An arginine flanked by two lysines formed a positively charged helical patch at one end of the binding site on the target, a bacterial 3D domain-containing protein. The site continued through a loop bearing a tyrosine and onto strands presenting leucine, methionine and threonine. All structures and binding effects reported here, however plausible, were computed predictions and were not measured.

Target sequence: MLVMATAYSSTVWQTDDTPFVTAAGTSVRDGIIANNMLPFGTRIRIPDLYGDKIFVVEDRMHKRKGGYQIDIWFPEYWQAKNFGAQTTLIEILGG

Starting binder, a 66-residue minibinder: SKYEYIIKLLLESAKNSDELNDIYIAVMEFIQESGIFTKKEQIELVTFATFKFEEVYDKLEKLENQ

In silico complex, binder last:
């Protein structure tokens, strides 16, 4: 399925708004994706960008973002900024 | 393209954010599953529809806050 992919990072660390905790209540880490449509725990691949790497939906985006959008977590702000925005295929893994 | 214009009109017809979301889902299913678009066209239309969704959402939110 085609989605618009963007990126984010946890750049605000001092607030009680929890930039290091996902909407699923987990700690941010490599392989986390935000999306408003797929259930938490959904496993996906992004073959054209990341090959066989497994991502897990554990975060949500702002309500202004449609269900066919994903946000890829990066540890560093510059990594997220350099990713930009692109439409790509994702593969939803059943298990 | 004429599909971009139609998609624009459909999304802009939404009266609230719930209706906007329903229209967006239907549009995305049509683009990806109708079988009438090339892969290049699907990418272009998905991108267009997604940016338009955000734009219409922001307009609806402003109206609700007036």
């Amino acid at each position: 399925m085609l989605v618009m992919a963007t990126a984010y990072s946890s750049t605000v660390w001092q607030t009680d708004d929890t930039p290091f905790v996902t909407a699923a209540g987990t700690s941010v880490r490599d392989g986390i994706i935000a999306n408003n449509m797929l259930p938490f725990g959904t496993r996906i691949r992004i073959p054209d960008l990341y090959g066989d790497k497994i991502f897990v939906v554990e975060d949500r985006m702002h309500k202004r973002k449609g269900g066919y959008q994903i946000d890829i977590w990066f540890p560093e702000y510059w990594q997220a900024k350099n990713f930009g925005a692109q439409t790509t295929l994702i593969e939803i893994l059943g298990g | 393209s004429k599909y971009e214009y139609i998609i624009k009109l459909l999304l802009e017809s939404a009266k609230n954010s719930d209706e906007l979301n329903d229209i967006y889902i239907a549009v995305m299913e049509f683009i990806q599953e109708s079988g009438i678009f090339t892969k290049k066209e699907q990418i272009e239309l998905v991108t267009f529809a997604t940016f338009k969704f955000e734009e219409v959402y922001d307009k609806l939110e402003k109206l609700e806050n007036q």

The binder met the target through helix 2, which included positions 24 to 32, and helix 3, which included positions 39 to 58. Every substitution was made in the binder. Each variant was compared with the parent sequence, the best design up to that point, and was carried forward only where stated.

## Variant 1

Tyrosine 57, which lay against target Lys63 and Arg64, was changed to phenylalanine. The predicted affinity did not move appreciably, and the parent sequence was kept. Phe57 touched the same residues, suggesting that the hydroxyl contributed little.

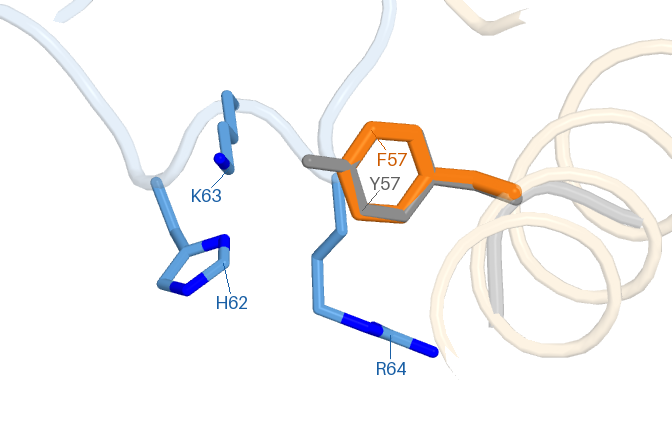
Tyrosine 57 to phenylalanine near target Lys63 and Arg64, with the old side chain in gray, the new one in orange and target residues in blue. Each close-up shows one of several predicted models, with close polar atoms joined by dashes; the discussion ignores those that don't recur across predictions.

## Variant 2

Glutamine 32 was changed to glycine and isoleucine 43 to leucine. Both had contacted target Leu2, with Gln32 hydrogen bonding to its backbone and Ile43 also reaching target Thr87. Carrying these substitutions, the binder was predicted to be far weaker than the parent sequence. No reliable binding arrangement emerged. Glycine lacks the bonding amide and destabilizes helices, but its effect could not be separated from that of Leu43.

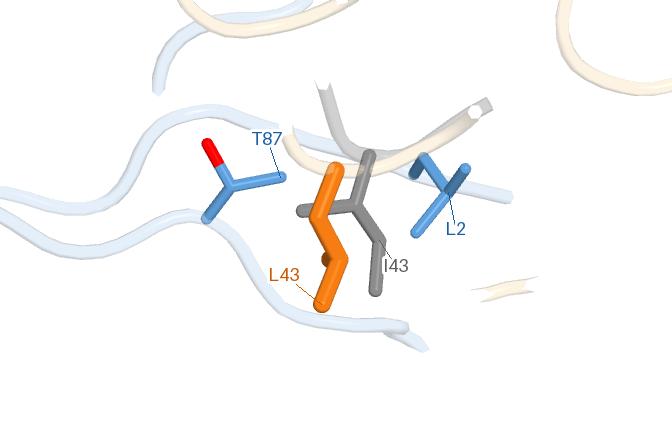
Isoleucine 43 to leucine beside target Leu2 and Thr87.

## Variant 3

Threonine 47 was changed to histidine and threonine 50 to tryptophan. Both had rested on target Met4, with Thr47 hydrogen bonding to target Thr87 and Thr50 touching target Gln69. Once the pair was introduced, the modelled interaction weakened sharply. The binder could not be placed with confidence, possibly because the rings were too bulky to fit between helix 3 and the strands.

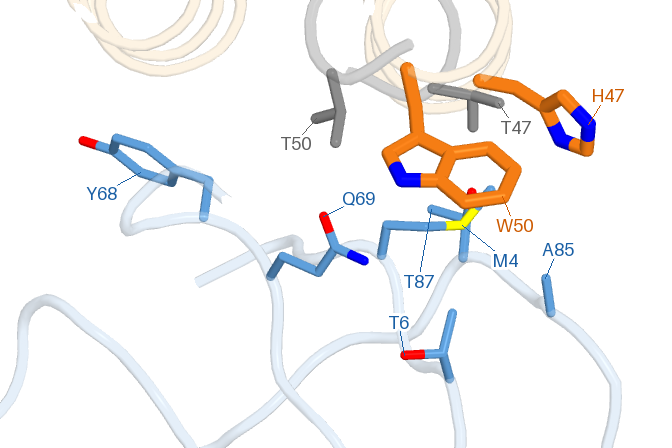
Threonine 47 to histidine and threonine 50 to tryptophan near target Met4, Gln69 and Thr87.

## Variant 4

Isoleucine 25, which grazed target Tyr68, was changed to proline, and glutamine 32, the backbone partner of target Leu2, to leucine. The computed association was strongly disfavored relative to the parent sequence. Pro25 made no lasting contact, and Leu32 touched target Leu2 and Tyr68 without a hydrogen bond. Binder Val46 lost target Leu2, and binder Glu54 lost its bond to target Gln69. Proline may also have distorted helix 2.

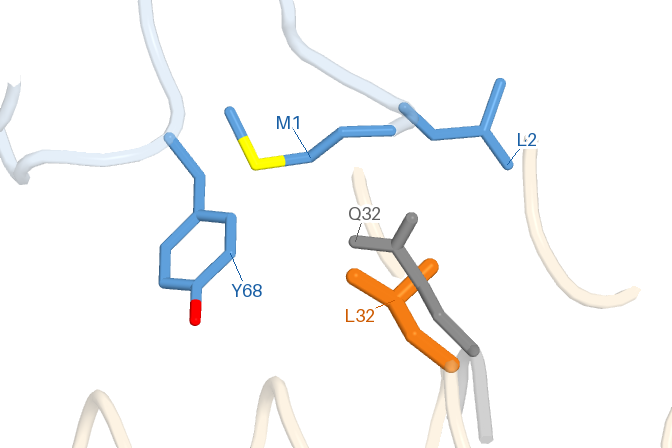
Glutamine 32 to leucine among target Met1, Leu2 and Tyr68.

## Variant 5

Glutamine 32 was changed to asparagine and isoleucine 43 to phenylalanine, both at contacts with target Leu2. Predicted affinity went down. Asn32 kept the backbone hydrogen bond and added target Met1, while Phe43 retained target Leu2 and Thr87. Binder Ile25 and Val46 gained packing against target Tyr68 and Val3, respectively, so the contacts did not explain the decline.

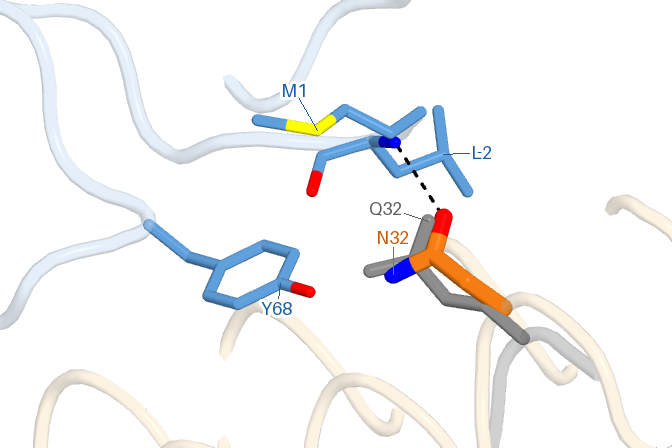
Glutamine 32 to asparagine near target Met1, Leu2 and Tyr68.

## Variant 6

Valine 46, against target Leu2 and Thr87, was changed to threonine, and phenylalanine 53, against target Arg64, Lys65 and Gly66, to tryptophan. Checked in silico, the variant looked like a weaker binder. Both new residues kept the old partners. A hydroxyl beside leucine or an oversized ring might have been responsible, but neither was tested alone.

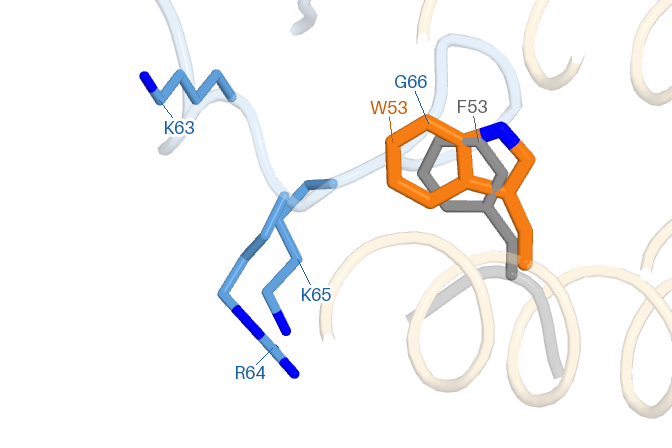
Phenylalanine 53 to tryptophan alongside target Arg64, Lys65 and Gly66.

## Variant 7

Lysine 39, which only brushed target Leu2, was changed to arginine, and threonine 50, against target Met4 and Gln69, to serine. The predicted affinity moved upward, and this variant became the parent sequence. Arg39 packed against target Leu2, whereas Ser50 only skimmed target Met4 and Tyr68. Binder Tyr24 gained a hydrogen bond to the target Tyr68 backbone, and binder Glu54 lost its bond to target Gln69. Either new contact may have helped.

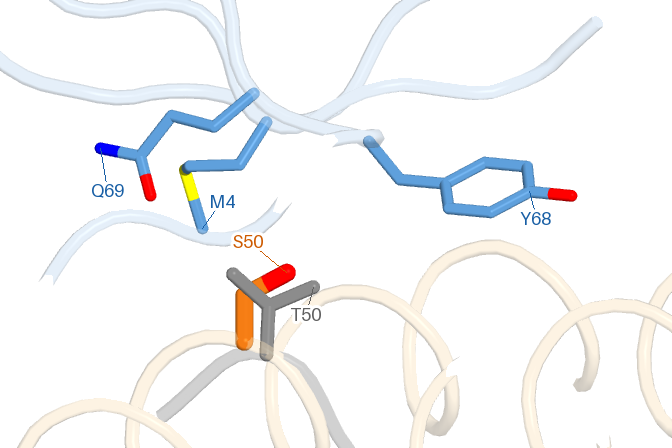
Threonine 50 to serine near target Met4, Tyr68 and Gln69.

## Variant 8

Phenylalanine 51, on target Met4, was changed to leucine, and phenylalanine 53, along target Arg64, Lys65 and Gly66, to tyrosine. Carrying both, the binder was predicted to be stronger than the parent sequence, which it replaced. Each position kept its partners, and binder Ser50 settled against target Met4 as binder Thr47 drew away. Leucine may have fitted the methionine better, or tyrosine may have suited the polar patch; the credit could not be divided.

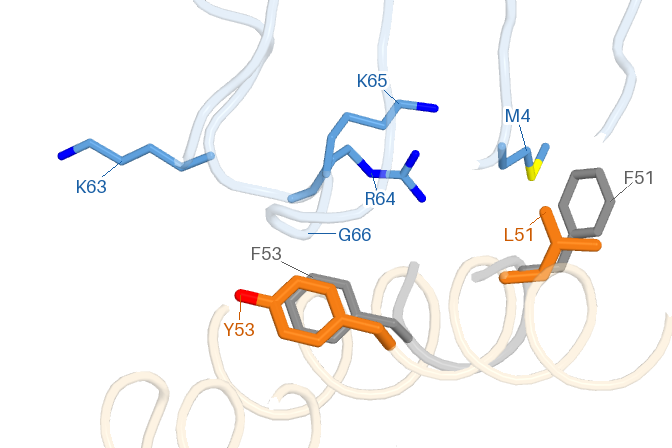
Phenylalanine 51 to leucine and phenylalanine 53 to tyrosine, with target Met4 and Lys63 through Gly66.

## Variant 9

Isoleucine 43, against target Leu2 and Thr87, was changed to glutamine, and leucine 51, against target Met4, to valine. Once these were introduced, the modelled interaction weakened greatly. Gln43 kept both partners and hydrogen bonded to target Thr87, but the shorter Val51 made no stable contact. Binder Arg39 and Gln42 lost target Leu2, and binder Val46 lost target Val3. The new bond apparently did not offset the poorer nonpolar packing.

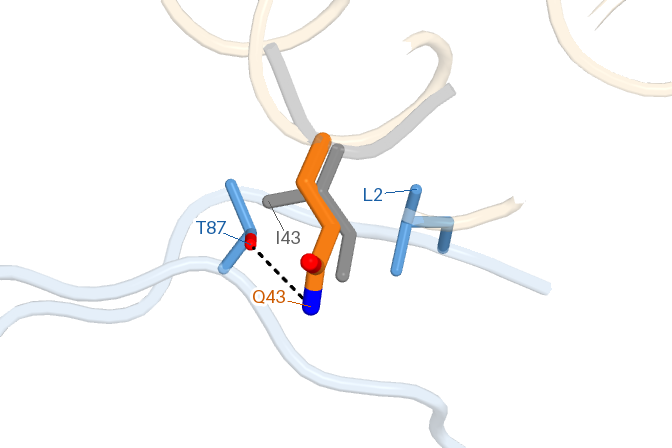
Isoleucine 43 to glutamine next to target Leu2 and Thr87.

## Variant 10

Isoleucine 25, at the edge of target Tyr68, was changed to threonine, and leucine 51, on target Met4, to lysine. The computed association was heavily disfavored relative to the parent sequence. No dependable complex was obtained. A charge facing nonpolar methionine was a plausible cause, although Thr25 may have contributed.

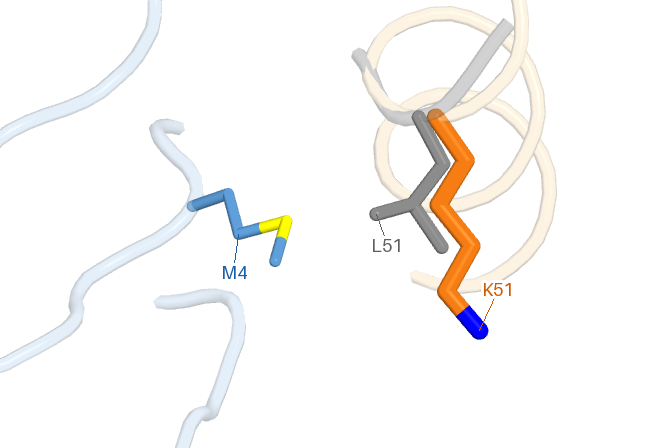
Leucine 51 to lysine near target Met4, with the variant superimposed on the pose of the parent sequence.

## Variant 11

Tyrosine 24, which touched target Gly66 and Tyr68 and hydrogen bonded to the latter's backbone, was changed to phenylalanine. Predicted affinity went down. Phe24 kept the packing but could not form the bond, and binder Val46 lost target Val3. The hydroxyl therefore appeared useful in this parent sequence.

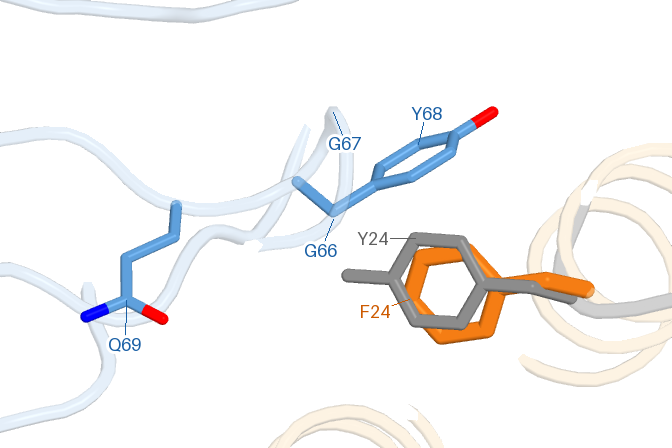
Tyrosine 24 to phenylalanine beside target Gly66 through Gln69.

## Variant 12

Glutamine 32, which touched target Leu2 and bonded to its backbone, was changed to phenylalanine. In silico, this looked like a much weaker binder. Phe32 lay against target Leu2 and Tyr68 with no hydrogen bond, as Leu32 had in variant 4. This single substitution suggested that extra nonpolar contact could not replace an amide satisfying the strand backbone.

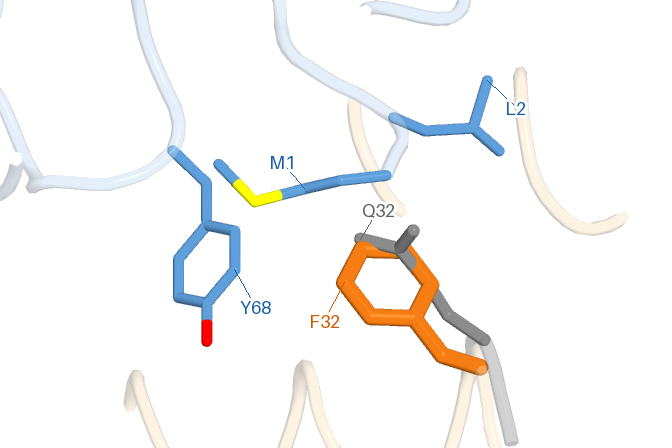
Glutamine 32 to phenylalanine near target Met1, Leu2 and Tyr68.

## Variant 13

Isoleucine 43, against target Leu2 and Thr87, was changed to glutamine, this time alone. The predicted affinity moved steeply downward. Gln43 touched both residues but lacked the hydrogen bond seen in variant 9. This substitution was thus sufficient for a large loss, probably because a polar amide covered the leucine poorly.

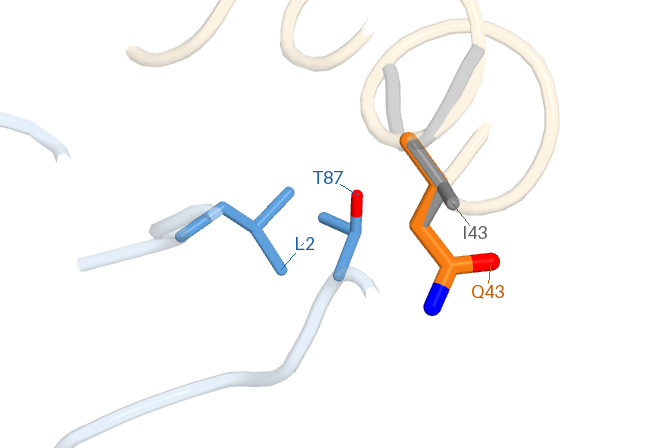
Isoleucine 43 to glutamine with target Leu2 and Thr87.

## Variant 14

Tyrosine 57, lying on target Lys63 and Arg64, was changed to aspartate. Carrying this substitution, the binder was predicted to be far weaker than the parent sequence. Its position on the target was uncertain. Despite its complementary charge, aspartate probably could not replace a ring resting on the long lysine and arginine side chains.

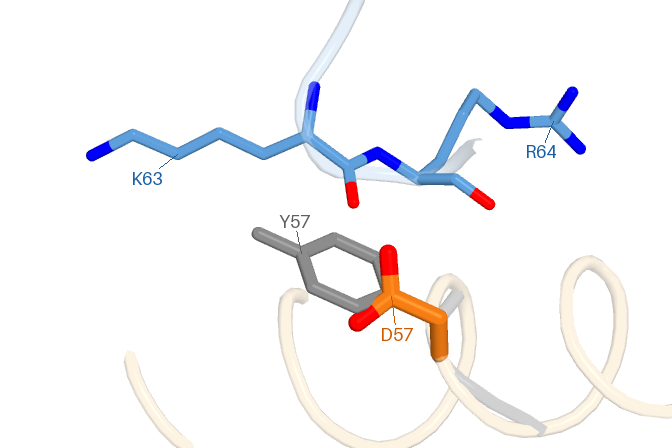
Tyrosine 57 to aspartate near target Lys63 and Arg64, overlaid on the pose of the parent sequence.

## Variant 15

Serine 50, which contacted target Met4, was changed to valine. Once valine was introduced, the modelled interaction strengthened, and the variant became the parent sequence. Val50 touched target Met4 and Gln69, and binder Thr47 regained target Met4. The gain came even though binder Tyr24 lost both target Gly66 and its backbone hydrogen bond, and binder Gln42 lost target Leu2. A compact nonpolar side chain probably suited the methionine better than a hydroxyl did.

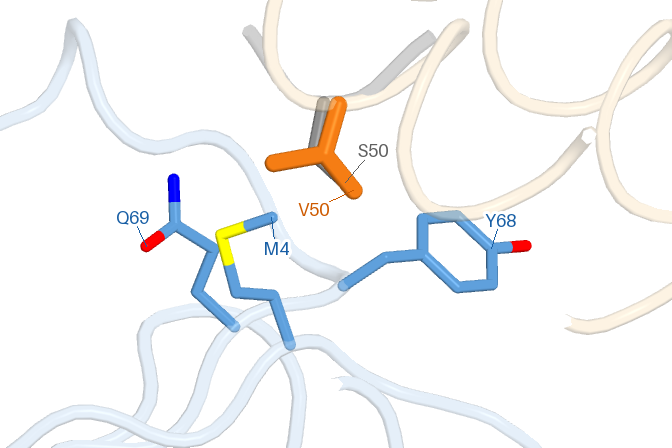
Serine 50 to valine among target Met4, Tyr68 and Gln69.

## Variant 16

Tyrosine 24, on target Tyr68, was changed to valine, and tyrosine 57, on target Lys63 and Arg64, to leucine. The computed association was strongly disfavored relative to the parent sequence. Val24 had no persistent contact, Leu57 retained only target Arg64, and binder Tyr53 lost target Lys65. Binder Gln32 and Val50 newly reached target Met1 and Tyr68, respectively, but this apparently did not compensate for the missing rings.

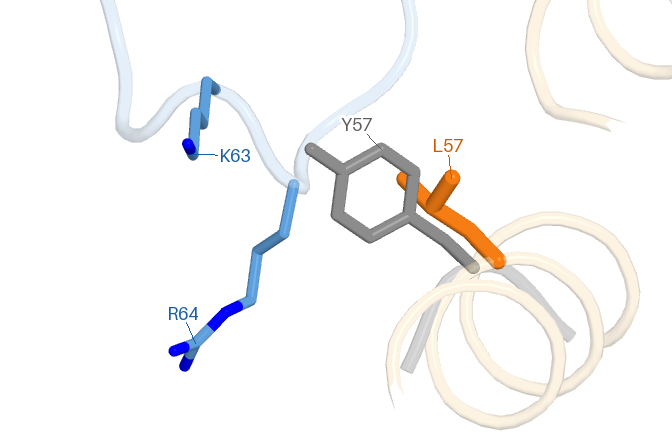
Tyrosine 57 to leucine beside target Lys63 and Arg64.

## Variant 17

Isoleucine 25, marginally touching target Tyr68, was changed to threonine, and tyrosine 53, along target Arg64, Lys65 and Gly66, to lysine. Predicted affinity went down. Thr25 remained peripheral, while Lys53 traded the ring's packing for hydrogen bonds to the backbone of target Lys63 and Arg64. Lost packing and like-charge repulsion were plausible causes, though Lys53 was not tested alone.

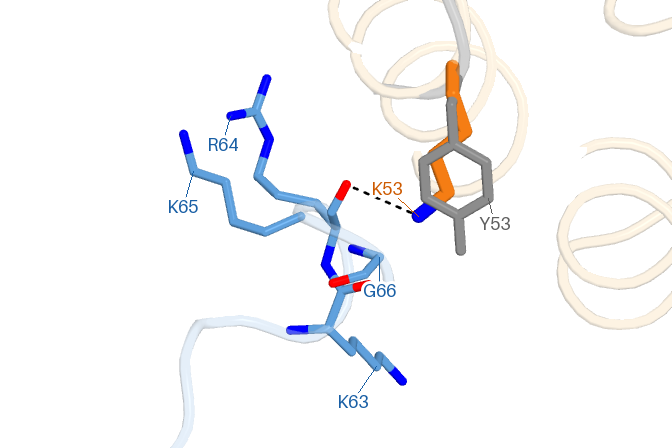
Tyrosine 53 to lysine near target Lys63 through Gly66.

## Variant 18

Glutamine 32 and glutamate 54 were both changed to lysine. Gln32 had bonded to the target Leu2 backbone, and Glu54 had formed salt bridges with target Arg64 and Lys65 and a hydrogen bond with target Gln69. Checked in silico, the variant looked far weaker. No credible docking was found. Lys54 probably turned attraction into repulsion, although losing Gln32 could also have accounted for the result.

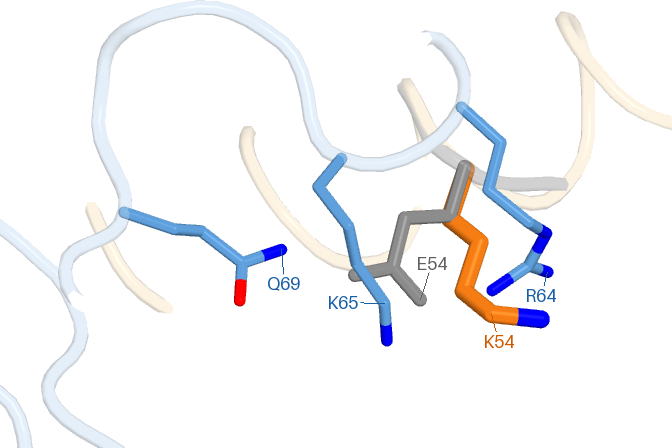
Glutamate 54 to lysine near target Arg64, Lys65 and Gln69, superimposed on the pose of the parent sequence.

## Variant 19

Tyrosine 57, still against target Lys63 and Arg64, was changed to aspartate in the parent sequence carrying Val50. The predicted affinity moved far downward. Asp57 touched target Arg64 and formed a salt bridge with it, but binder Glu54 lost its own packing and bridge there, and binder Tyr53 lost target Lys65. The new charge appeared to displace an existing pairing while sacrificing the ring.

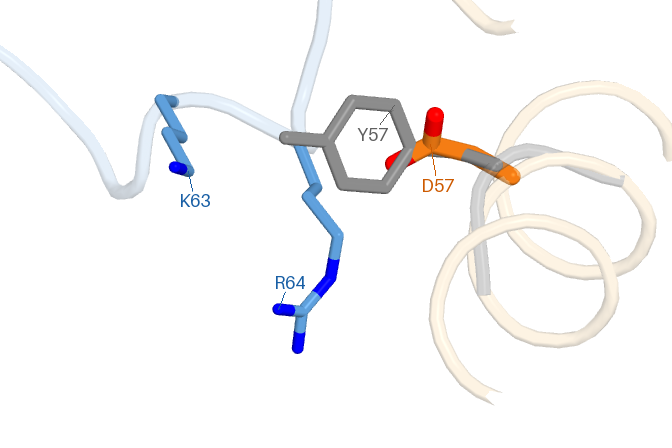
Tyrosine 57 to aspartate with target Lys63 and Arg64.

## Final design and requirements of the site

Variant 15 was the best design overall. It had a confidently modelled interface and was predicted to bind far better than the starting binder. Its net substitutions were lysine 39 to arginine, threonine 50 to valine, phenylalanine 51 to leucine and phenylalanine 53 to tyrosine.

Final sequence: SKYEYIIKLLLESAKNSDELNDIYIAVMEFIQESGIFTRKEQIELVTFAVLKYEEVYDKLEKLENQ

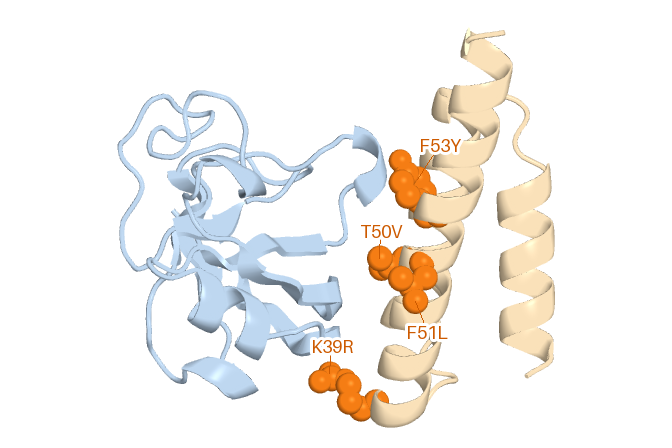
The final complex, with the target in pale blue, the binder in pale orange and side chains differing from the start as orange spheres.

On the strands, the predictions favored moderately sized nonpolar side chains: binder Ile43 and Val46 over target Leu2 and Thr87, and binder Val50 and Leu51 over target Met4. Binder Gln32 supplied an amide for the target Leu2 backbone, binder Thr47 hydrogen bonded to target Thr87, and binder Arg39 added contact with target Leu2. In the loop, target Tyr68 was covered by binder Met28 and Tyr24, where tyrosine was preferred to phenylalanine in the one comparison made.

At the basic patch, the predictions favored aromatic rings at binder positions 53 and 57, with tyrosine or phenylalanine serving at 57. These were accompanied by binder Glu54, paired with target Arg64 and Lys65, and binder Asp58, paired with target Arg64 but never varied.

Single substitutions argued against phenylalanine at binder position 32, glutamine at 43 and aspartate at 57. Paired substitutions argued, less directly, against bulky rings at 47 and 50, proline in helix 2, and lysine at 51, 53 or 54.